How does a small protein grip a surface where oily and charged groups lie side by side? Our target, a type II toxin-antitoxin system RelE/ParE family toxin from Bacteroidota, offers aromatic and aliphatic side chains on its strands, bordered by charges on a helix and nearby loops. Burying the former is usually favorable, while taking water away from the latter carries a cost. Both the structures and the outcomes here are computed, so a model's judgment of the interface, rather than an experiment, settles each comparison.

Target sequence: MSLTVVFTEEATEILLYITNFIESGWGAKAASKFLKKAYKTIDLVAKNPYMFKASAIKTDIRVGSITKQTSFFYEIQENELIILFFWDNRQEPIFNG

Starting binder: MERERRVERLKDILAILVAMEIAKNDPKDPETRKRIKSIVDNFSKMTGVKFTKEEFKELYKEVKELL

Co-folded model of the target and the binder:
């Protein structure tokens, strides 16, 4: 049984932000590959929501991986998989520019 | 109402990000402190959620006690 995937407004906006960041740094092909992998991973989690671990400190939030560089955060509510946020550890601090 | 719930959830995510950094690296290491500062700064830029020094200190204390 697959959960219904719901993106928060933040998750949608941040996914676009990270995709554009990847495109700027590594080109359109890398950005497209990332986005496809993100949706594929989320579809897998919708079918197996407990495949990633809950966070140690906020146990209702689970942390999954899209790539080695990009994580995503989600919660499970009844029949919904709620995608809360994405985080890419390659993001250049604006101060080191 | 929805906005307040949104901000609370975003603060939870920042706490998780900081906890993940501390789990990987010694928090007493200056480089770890630099990475945590970068995490907080980038998170604030992406979300528009600001943290005072006092709010971050409370978040950091909470994270350390739960780890």
């Amino acid at each position: 049984m697959s959960l219904t995937v719901v993106f928060t407004e933040e998750a949608t906006e941040i996914l676009l932000y990270i995709t554009n960041f990847i495109e700027s740094g590594w080109g359109a092909k890398a950005a497209s590959k990332f986005l496809k992998k993100a949706y594929k991973t989320i579809d897998l989690v919708a079918k197996n929501p407990y495949m990633f671990k809950a966070s140690a400190i906020k146990t209702d939030i689970r942390v999954g991986s899209i790539t080695k560089q990009t994580s995503f955060f989600y919660e499970i509510q009844e029949n919904e998989l709620i995608i809360l946020f994405f985080w890419d550890n390659r993001q250049e601090p604006i101060f080191n520019g | 109402m929805e906005r307040e719930r949104r901000v609370e959830r975003l603060k939870d995510i920042l706490a998780i990000l900081v906890a993940m950094e501390i789990a990987k690296n010694d928090p007493k290491d200056p480089e770890t402190r630099k990475r945590i500062k970068s995490i907080v700064d980038n998170f604030s830029k992406m979300t528009g959620v600001k943290f005072t020094k006092e709010e971050f200190k409370e978040l950091y204390k909470e994270v350390k006690e739960l780890l």

The binder has 67 residues in three helices. Its first helix lays Ile13, Ile16 and Leu17 across a target patch that includes Phe73, Phe85 and Trp87. Its second also meets Trp87, and its third reaches the target's Ile57. Each candidate is made from, and compared with, the best design so far, which we call the incumbent.

## Candidate 1

R6K, I13G and N42K together are predicted to diminish binding. The binder's Ile13 rests against the target's Phe73, Leu84 and Phe85, whereas glycine only grazes Phe85, and the binder's Leu10 and Thr47 lose that ring too. This stripped hydrophobic contact probably outweighs the new Lys42, which meets the target's Trp87 and hydrogen-bonds to its Asp88 backbone. The starting design stays.

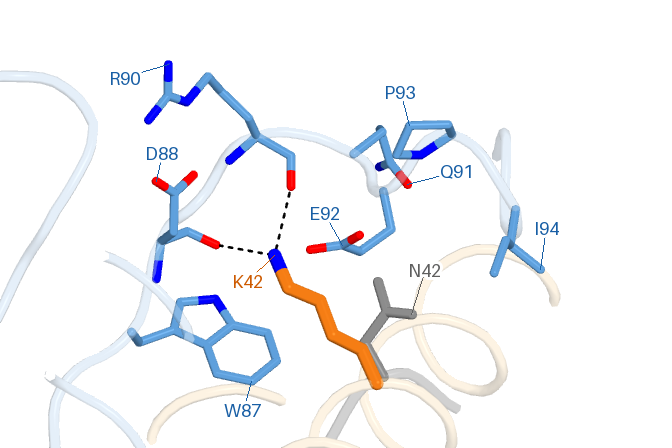
N42K near target Trp87, Asp88 and Glu92, with the old side chain gray, the new one orange and target residues blue. Dashes in these pictures mark polar contacts in a single prediction; some don't hold up in repeat predictions, and the text doesn't count them.

## Candidate 2

With N42K, K45R and M46L, predicted affinity is higher. Where the binder's Asn42 only brushes the target, lysine lies against Trp87, hydrogen-bonds to the Asp88 backbone and forms a salt bridge with Glu92. Its long hydrocarbon stem and charged tip seem well matched to a ring beside an acid. The binder's Leu46 keeps the target's Ile14 and Tyr17 but gives up Trp87 and Gln91, while Arg45 makes no lasting contact. All three changes carry forward, with none isolated as the cause.

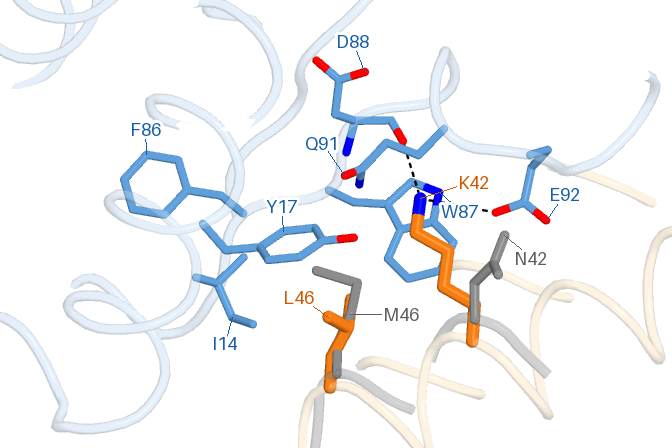
M46L and N42K with target Ile14, Tyr17, Trp87, Asp88 and Glu92.

## Candidate 3

A15M and V63I leave predicted affinity about level. The binder's Met15 settles against the target's Ile57 and Lys58, which alanine only skims, while its Ile63 finds no stable partner. Extra contact at this edge brings no evident gain, and the incumbent stays.

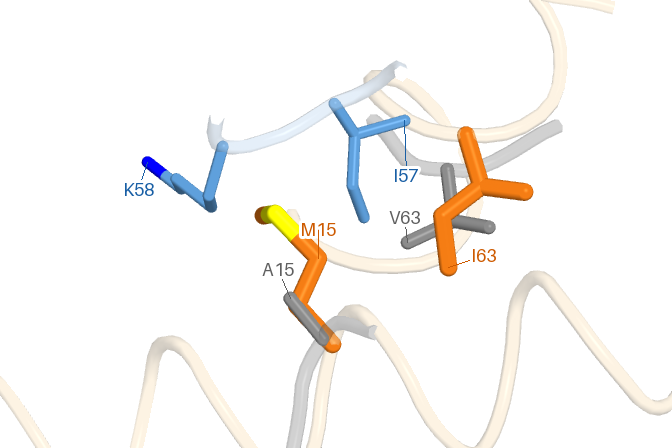
A15M and V63I beside target Ile57 and Lys58.

## Candidate 4

The combination of L17F, K42S and L66K comes out behind in the prediction. The binder's Phe17 keeps leucine's partners, but its short Ser42 trades the target's Trp87, Asp88 and Glu92 for Phe95. The new Lys66 hydrogen-bonds to the target's Ile57 backbone, yet brings a positive charge near the target's Lys58. Either the lost lysine contacts or that repulsion could be responsible.

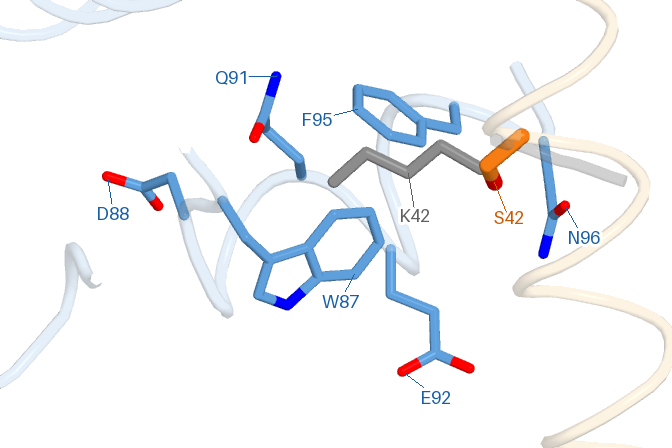
K42S with target Trp87, Asp88, Glu92 and Phe95.

## Candidate 5

Predicted affinity is much lower with I16T, L17A, K42R and L66Q. The binder's Thr16 gains a hydrogen bond to the target's Ser55 but lets go of Ile57, Lys58 and Ile61. Its Ala17 loses Trp87 and scarcely reaches Phe73. Arginine at 42 lacks the bridge to the target's Glu92, while glutamine at 66 still touches Ile57. Shrinking two neighboring hydrophobic side chains is the likeliest cost.

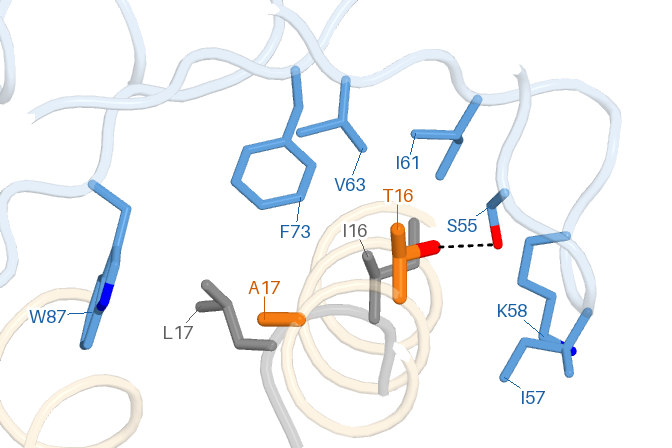
I16T and L17A facing target Ser55, Ile57, Ile61, Phe73 and Trp87.

## Candidate 6

Applying E21F, K42G and L46M is predicted to diminish binding. The binder's Phe21 makes no lasting contact, and its Met46 adds the target's Phe95 to Ile14 and Tyr17. Glycine at 42 gives up the ring contact, hydrogen bond and salt bridge that lysine provides, which plausibly explains the decline.

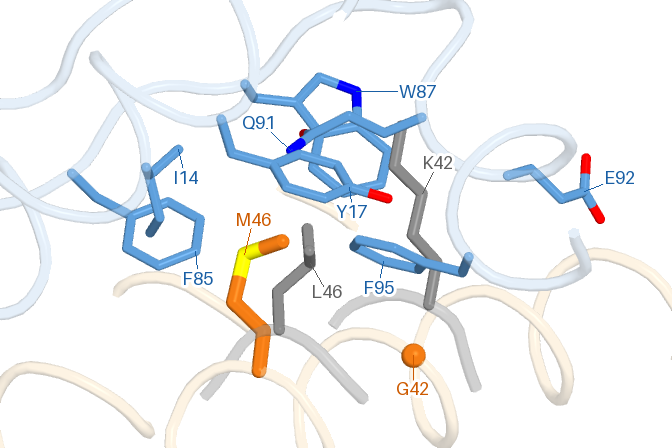
L46M and K42G with target Ile14, Tyr17, Trp87, Glu92 and Phe95.

## Candidate 7

I13L, M20F and F43S come out far behind in the prediction. The model cannot place this binder reliably, so we can reason only from the old contacts. In the incumbent, Ile13 and Phe43 both meet the target's Phe85, and Met20 meets its Val63. Reshaping these hydrophobic positions at once, and making one polar, may spoil the fit.

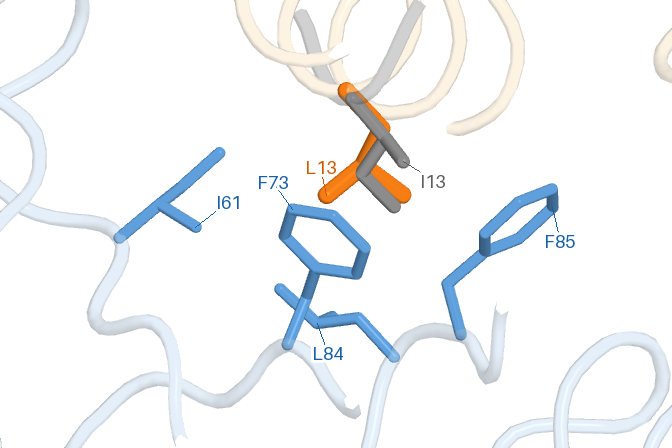
I13L near target Phe73, Leu84 and Phe85.

## Candidate 8

R9I, I13F and I16L are predicted to diminish binding sharply, and no trustworthy arrangement emerges. Isoleucine cannot make the salt bridges that the binder's Arg9 forms with the target's Asp60 and Glu75. Positions 13 and 16 stay hydrophobic but change in size or branching, so shape may matter there as well as oiliness.

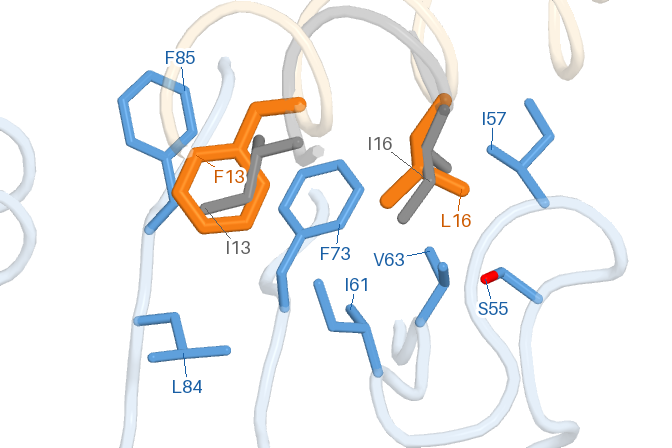
I16L and I13F near target Ile57, Ile61, Phe73 and Phe85.

## Candidate 9

For R9I, D12E, L17A and F43N, predicted affinity is far lower, with the binder's position unresolved. Glu12 preserves the charge that pairs with the target's Lys58, but Arg9's charge is gone. The binder's Leu17 and Phe43, both partners of the target's Trp87, become small or polar. Uncovering that ring could contribute to the loss.

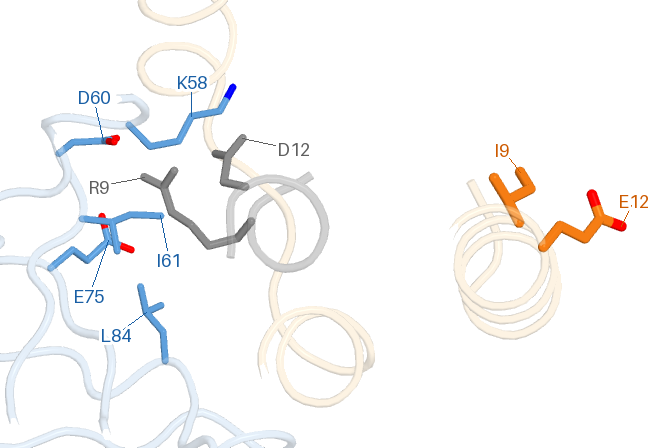
R9I and D12E, laid onto the earlier design's pose, with target Lys58, Asp60 and Glu75.

## Candidate 10

D12E, I16A, L17Y and L66V together come out well behind in the prediction, without a dependable docking. Alanine is probably too short to span the target surface from Ser55 to Phe73 as the binder's Ile16 does. Tyrosine at 17 meanwhile brings bulk and a hydroxyl toward the target's aromatic rings.

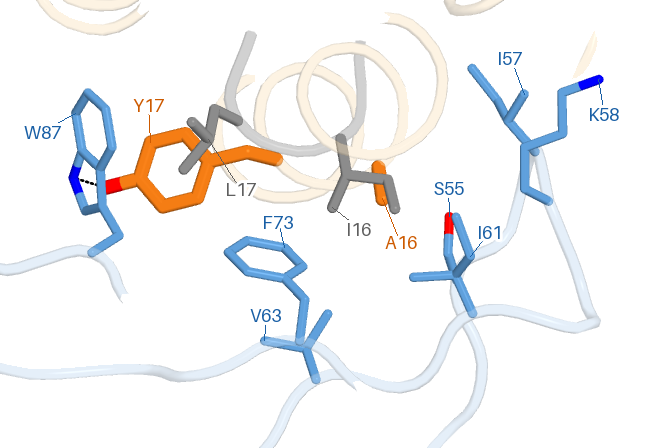
I16A and L17Y near target Ser55, Ile57, Phe73 and Trp87.

## Candidate 11

With R6K, R9S, L10Y and K42H, predicted affinity is lower. The binder's Lys6 still pairs with the target's Glu10 but not Glu9, and its Ser9 abandons Asp60 and Glu75. Tyrosine at 10 keeps leucine's partners. Histidine at 42 retains the target's Trp87 but exchanges Asp88 and Glu92 for Gln91. The shared theme, and a plausible cause, is lost charge pairing.

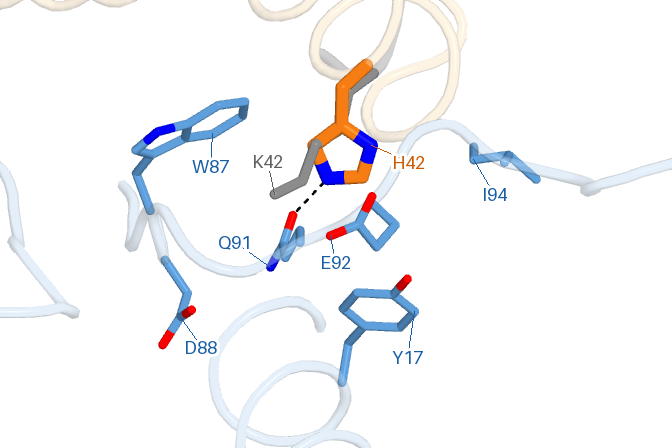
K42H with target Trp87, Asp88, Gln91 and Glu92.

## Candidate 12

The pair I13E and L46F is predicted to diminish binding greatly. The binder's Phe46 keeps the same partners as leucine. Its Glu13, however, loses the target's Leu84 and sets a carboxylate against Phe73 and Phe85, where the charge probably sheds water with little compensation. Nearby, the binder's Arg6 and Arg9 lose their bridges to the target's Glu9 and Glu75.

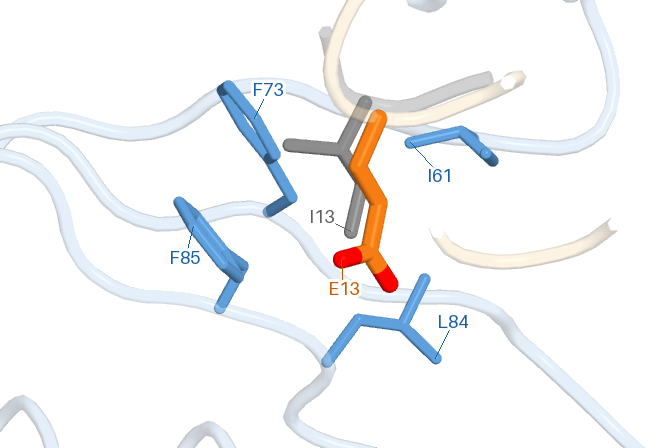
I13E against target Phe73, Leu84 and Phe85.

## Candidate 13

K42N, L46M and K61E come out behind in the prediction. The first two restore starting residues, and the third has no lasting contact with the target. The binder's Met46 regains the target's Trp87 and Gln91, but its Asn42 reaches the Gln91 backbone instead of Asp88 and Glu92. This supports the pairing of Lys42 and Leu46 without separating them.

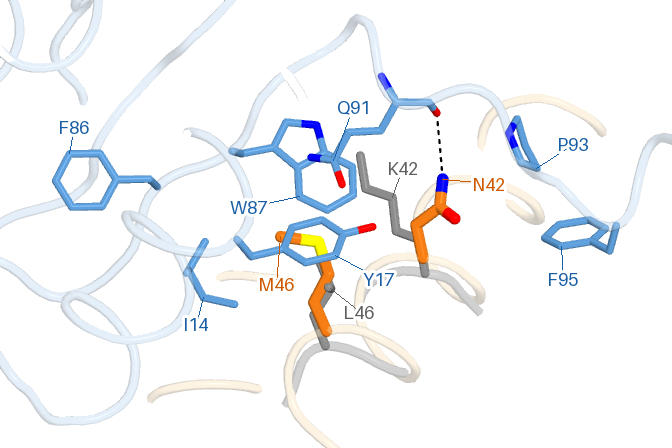
K42N and L46M with target Ile14, Tyr17, Trp87 and Gln91.

## Candidate 14

T52S and L66Q are predicted to boost binding. The binder's loop position 52 stays out of the interface, and its Gln66 touches the target's Ile57 as leucine does. Elsewhere, the binder's Leu46 gains the target's Trp87 and its Leu67 gains Ile57. A subtle repositioning is possible, but the changed residues' own contacts do not explain the gain. Both changes join the incumbent.

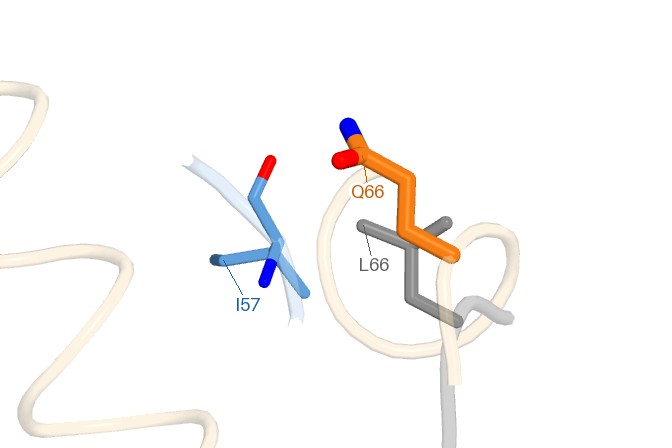
L66Q beside target Ile57.

## Candidate 15

Predicted affinity is higher with M1S, A15S, S38G and F43V. The binder's Ser1 makes no lasting contact, Ser15 only skims the target, and Gly38 gives up a hydrogen bond to the target's Gln91. Valine at 43 keeps the target's Trp87 but releases Phe85. The binder's Lys42 gains a bridge to Glu92 in this comparison, while its Arg9 loses the one to Glu75. These mixed shifts offer no clear explanation, though position 43 evidently need not be aromatic. All four changes carry forward.

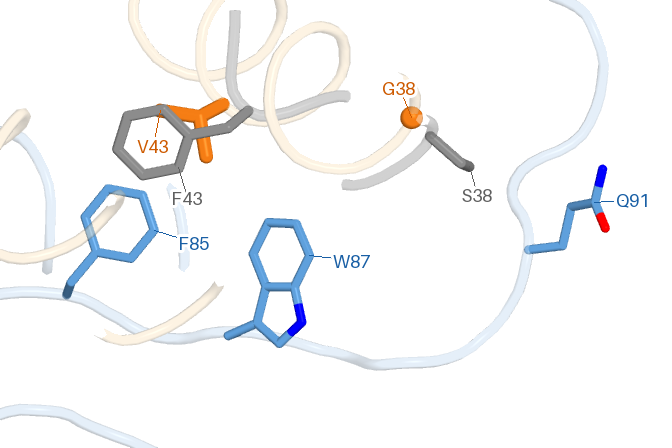
F43V and S38G with target Phe85, Trp87 and Gln91.

## Candidate 16

I16N, L17F, I39V and Q66I come out far behind in the prediction, with no credible placement of the binder. Asparagine puts a polar amide where the binder's Ile16 meets the target's Ile57, Ile61 and Phe73, a likely mismatch. Binder positions 17 and 39 both touch the target's Trp87, so their changes may contribute. The incumbent stays.

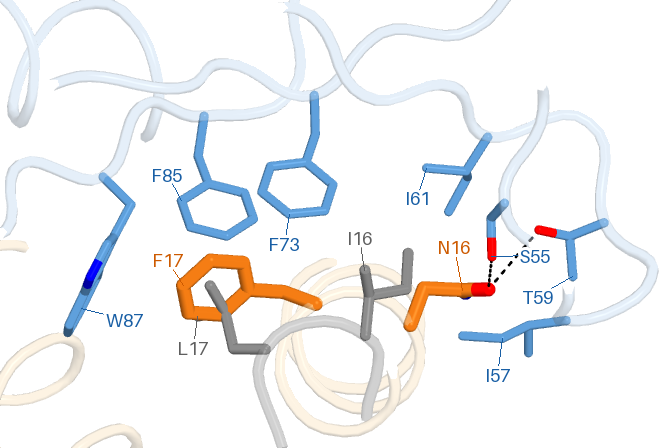
I16N and L17F near target Ile57, Ile61, Phe73 and Trp87.

## What the predictions favor

The best design overall is candidate 15, which has a confidently modelled interface and a far higher predicted affinity than the start. It carries M1S, A15S, S38G, N42K, F43V, K45R, M46L, T52S and L66Q.

Final binder: SERERRVERLKDILSILVAMEIAKNDPKDPETRKRIKGIVDKVSRLTGVKFSKEEFKELYKEVKEQL

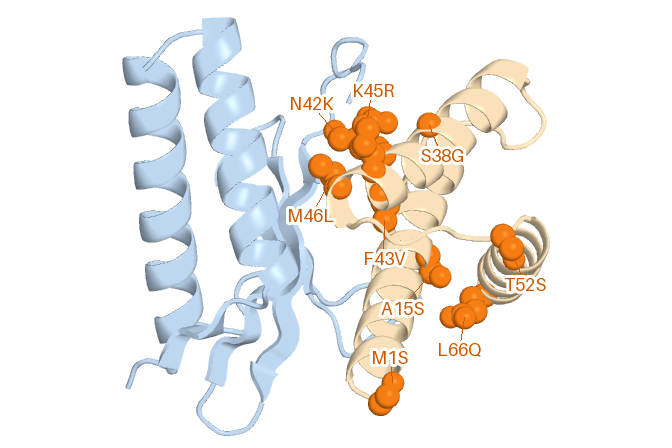
The final complex, with the target pale blue, the binder pale orange and side chains that differ from the start as orange spheres.

Because changes always come in groups, the preferences are inferences. The predictions favor an aliphatic center on the binder's first helix: Ile13 against the target's Phe73, Leu84 and Phe85, Ile16 against Ile57, Ile61 and Phe73, and Leu17 against Phe73 and Trp87. Every candidate altering one of these comes out behind, even with hydrophobic replacements. On the binder's second helix, Ile39 and Val43 cover the target's Trp87, Thr47 meets Phe85, and Leu46 meets Ile14 and Tyr17.

Around this center, the predictions favor complementary charges: the binder's Arg6 and Arg9 near the target's Glu10, its Asp12 opposite Lys58, and especially its Lys42, long enough to cross Trp87 and reach the Asp88 backbone and Glu92. Neutral glutamine serves at binder position 66. The predictions argue against shrinking, enlarging or charging the central side chains, against replacing Lys42 or Arg9, and, more tentatively, against making position 43 polar or placing a positive charge beside the target's Lys58.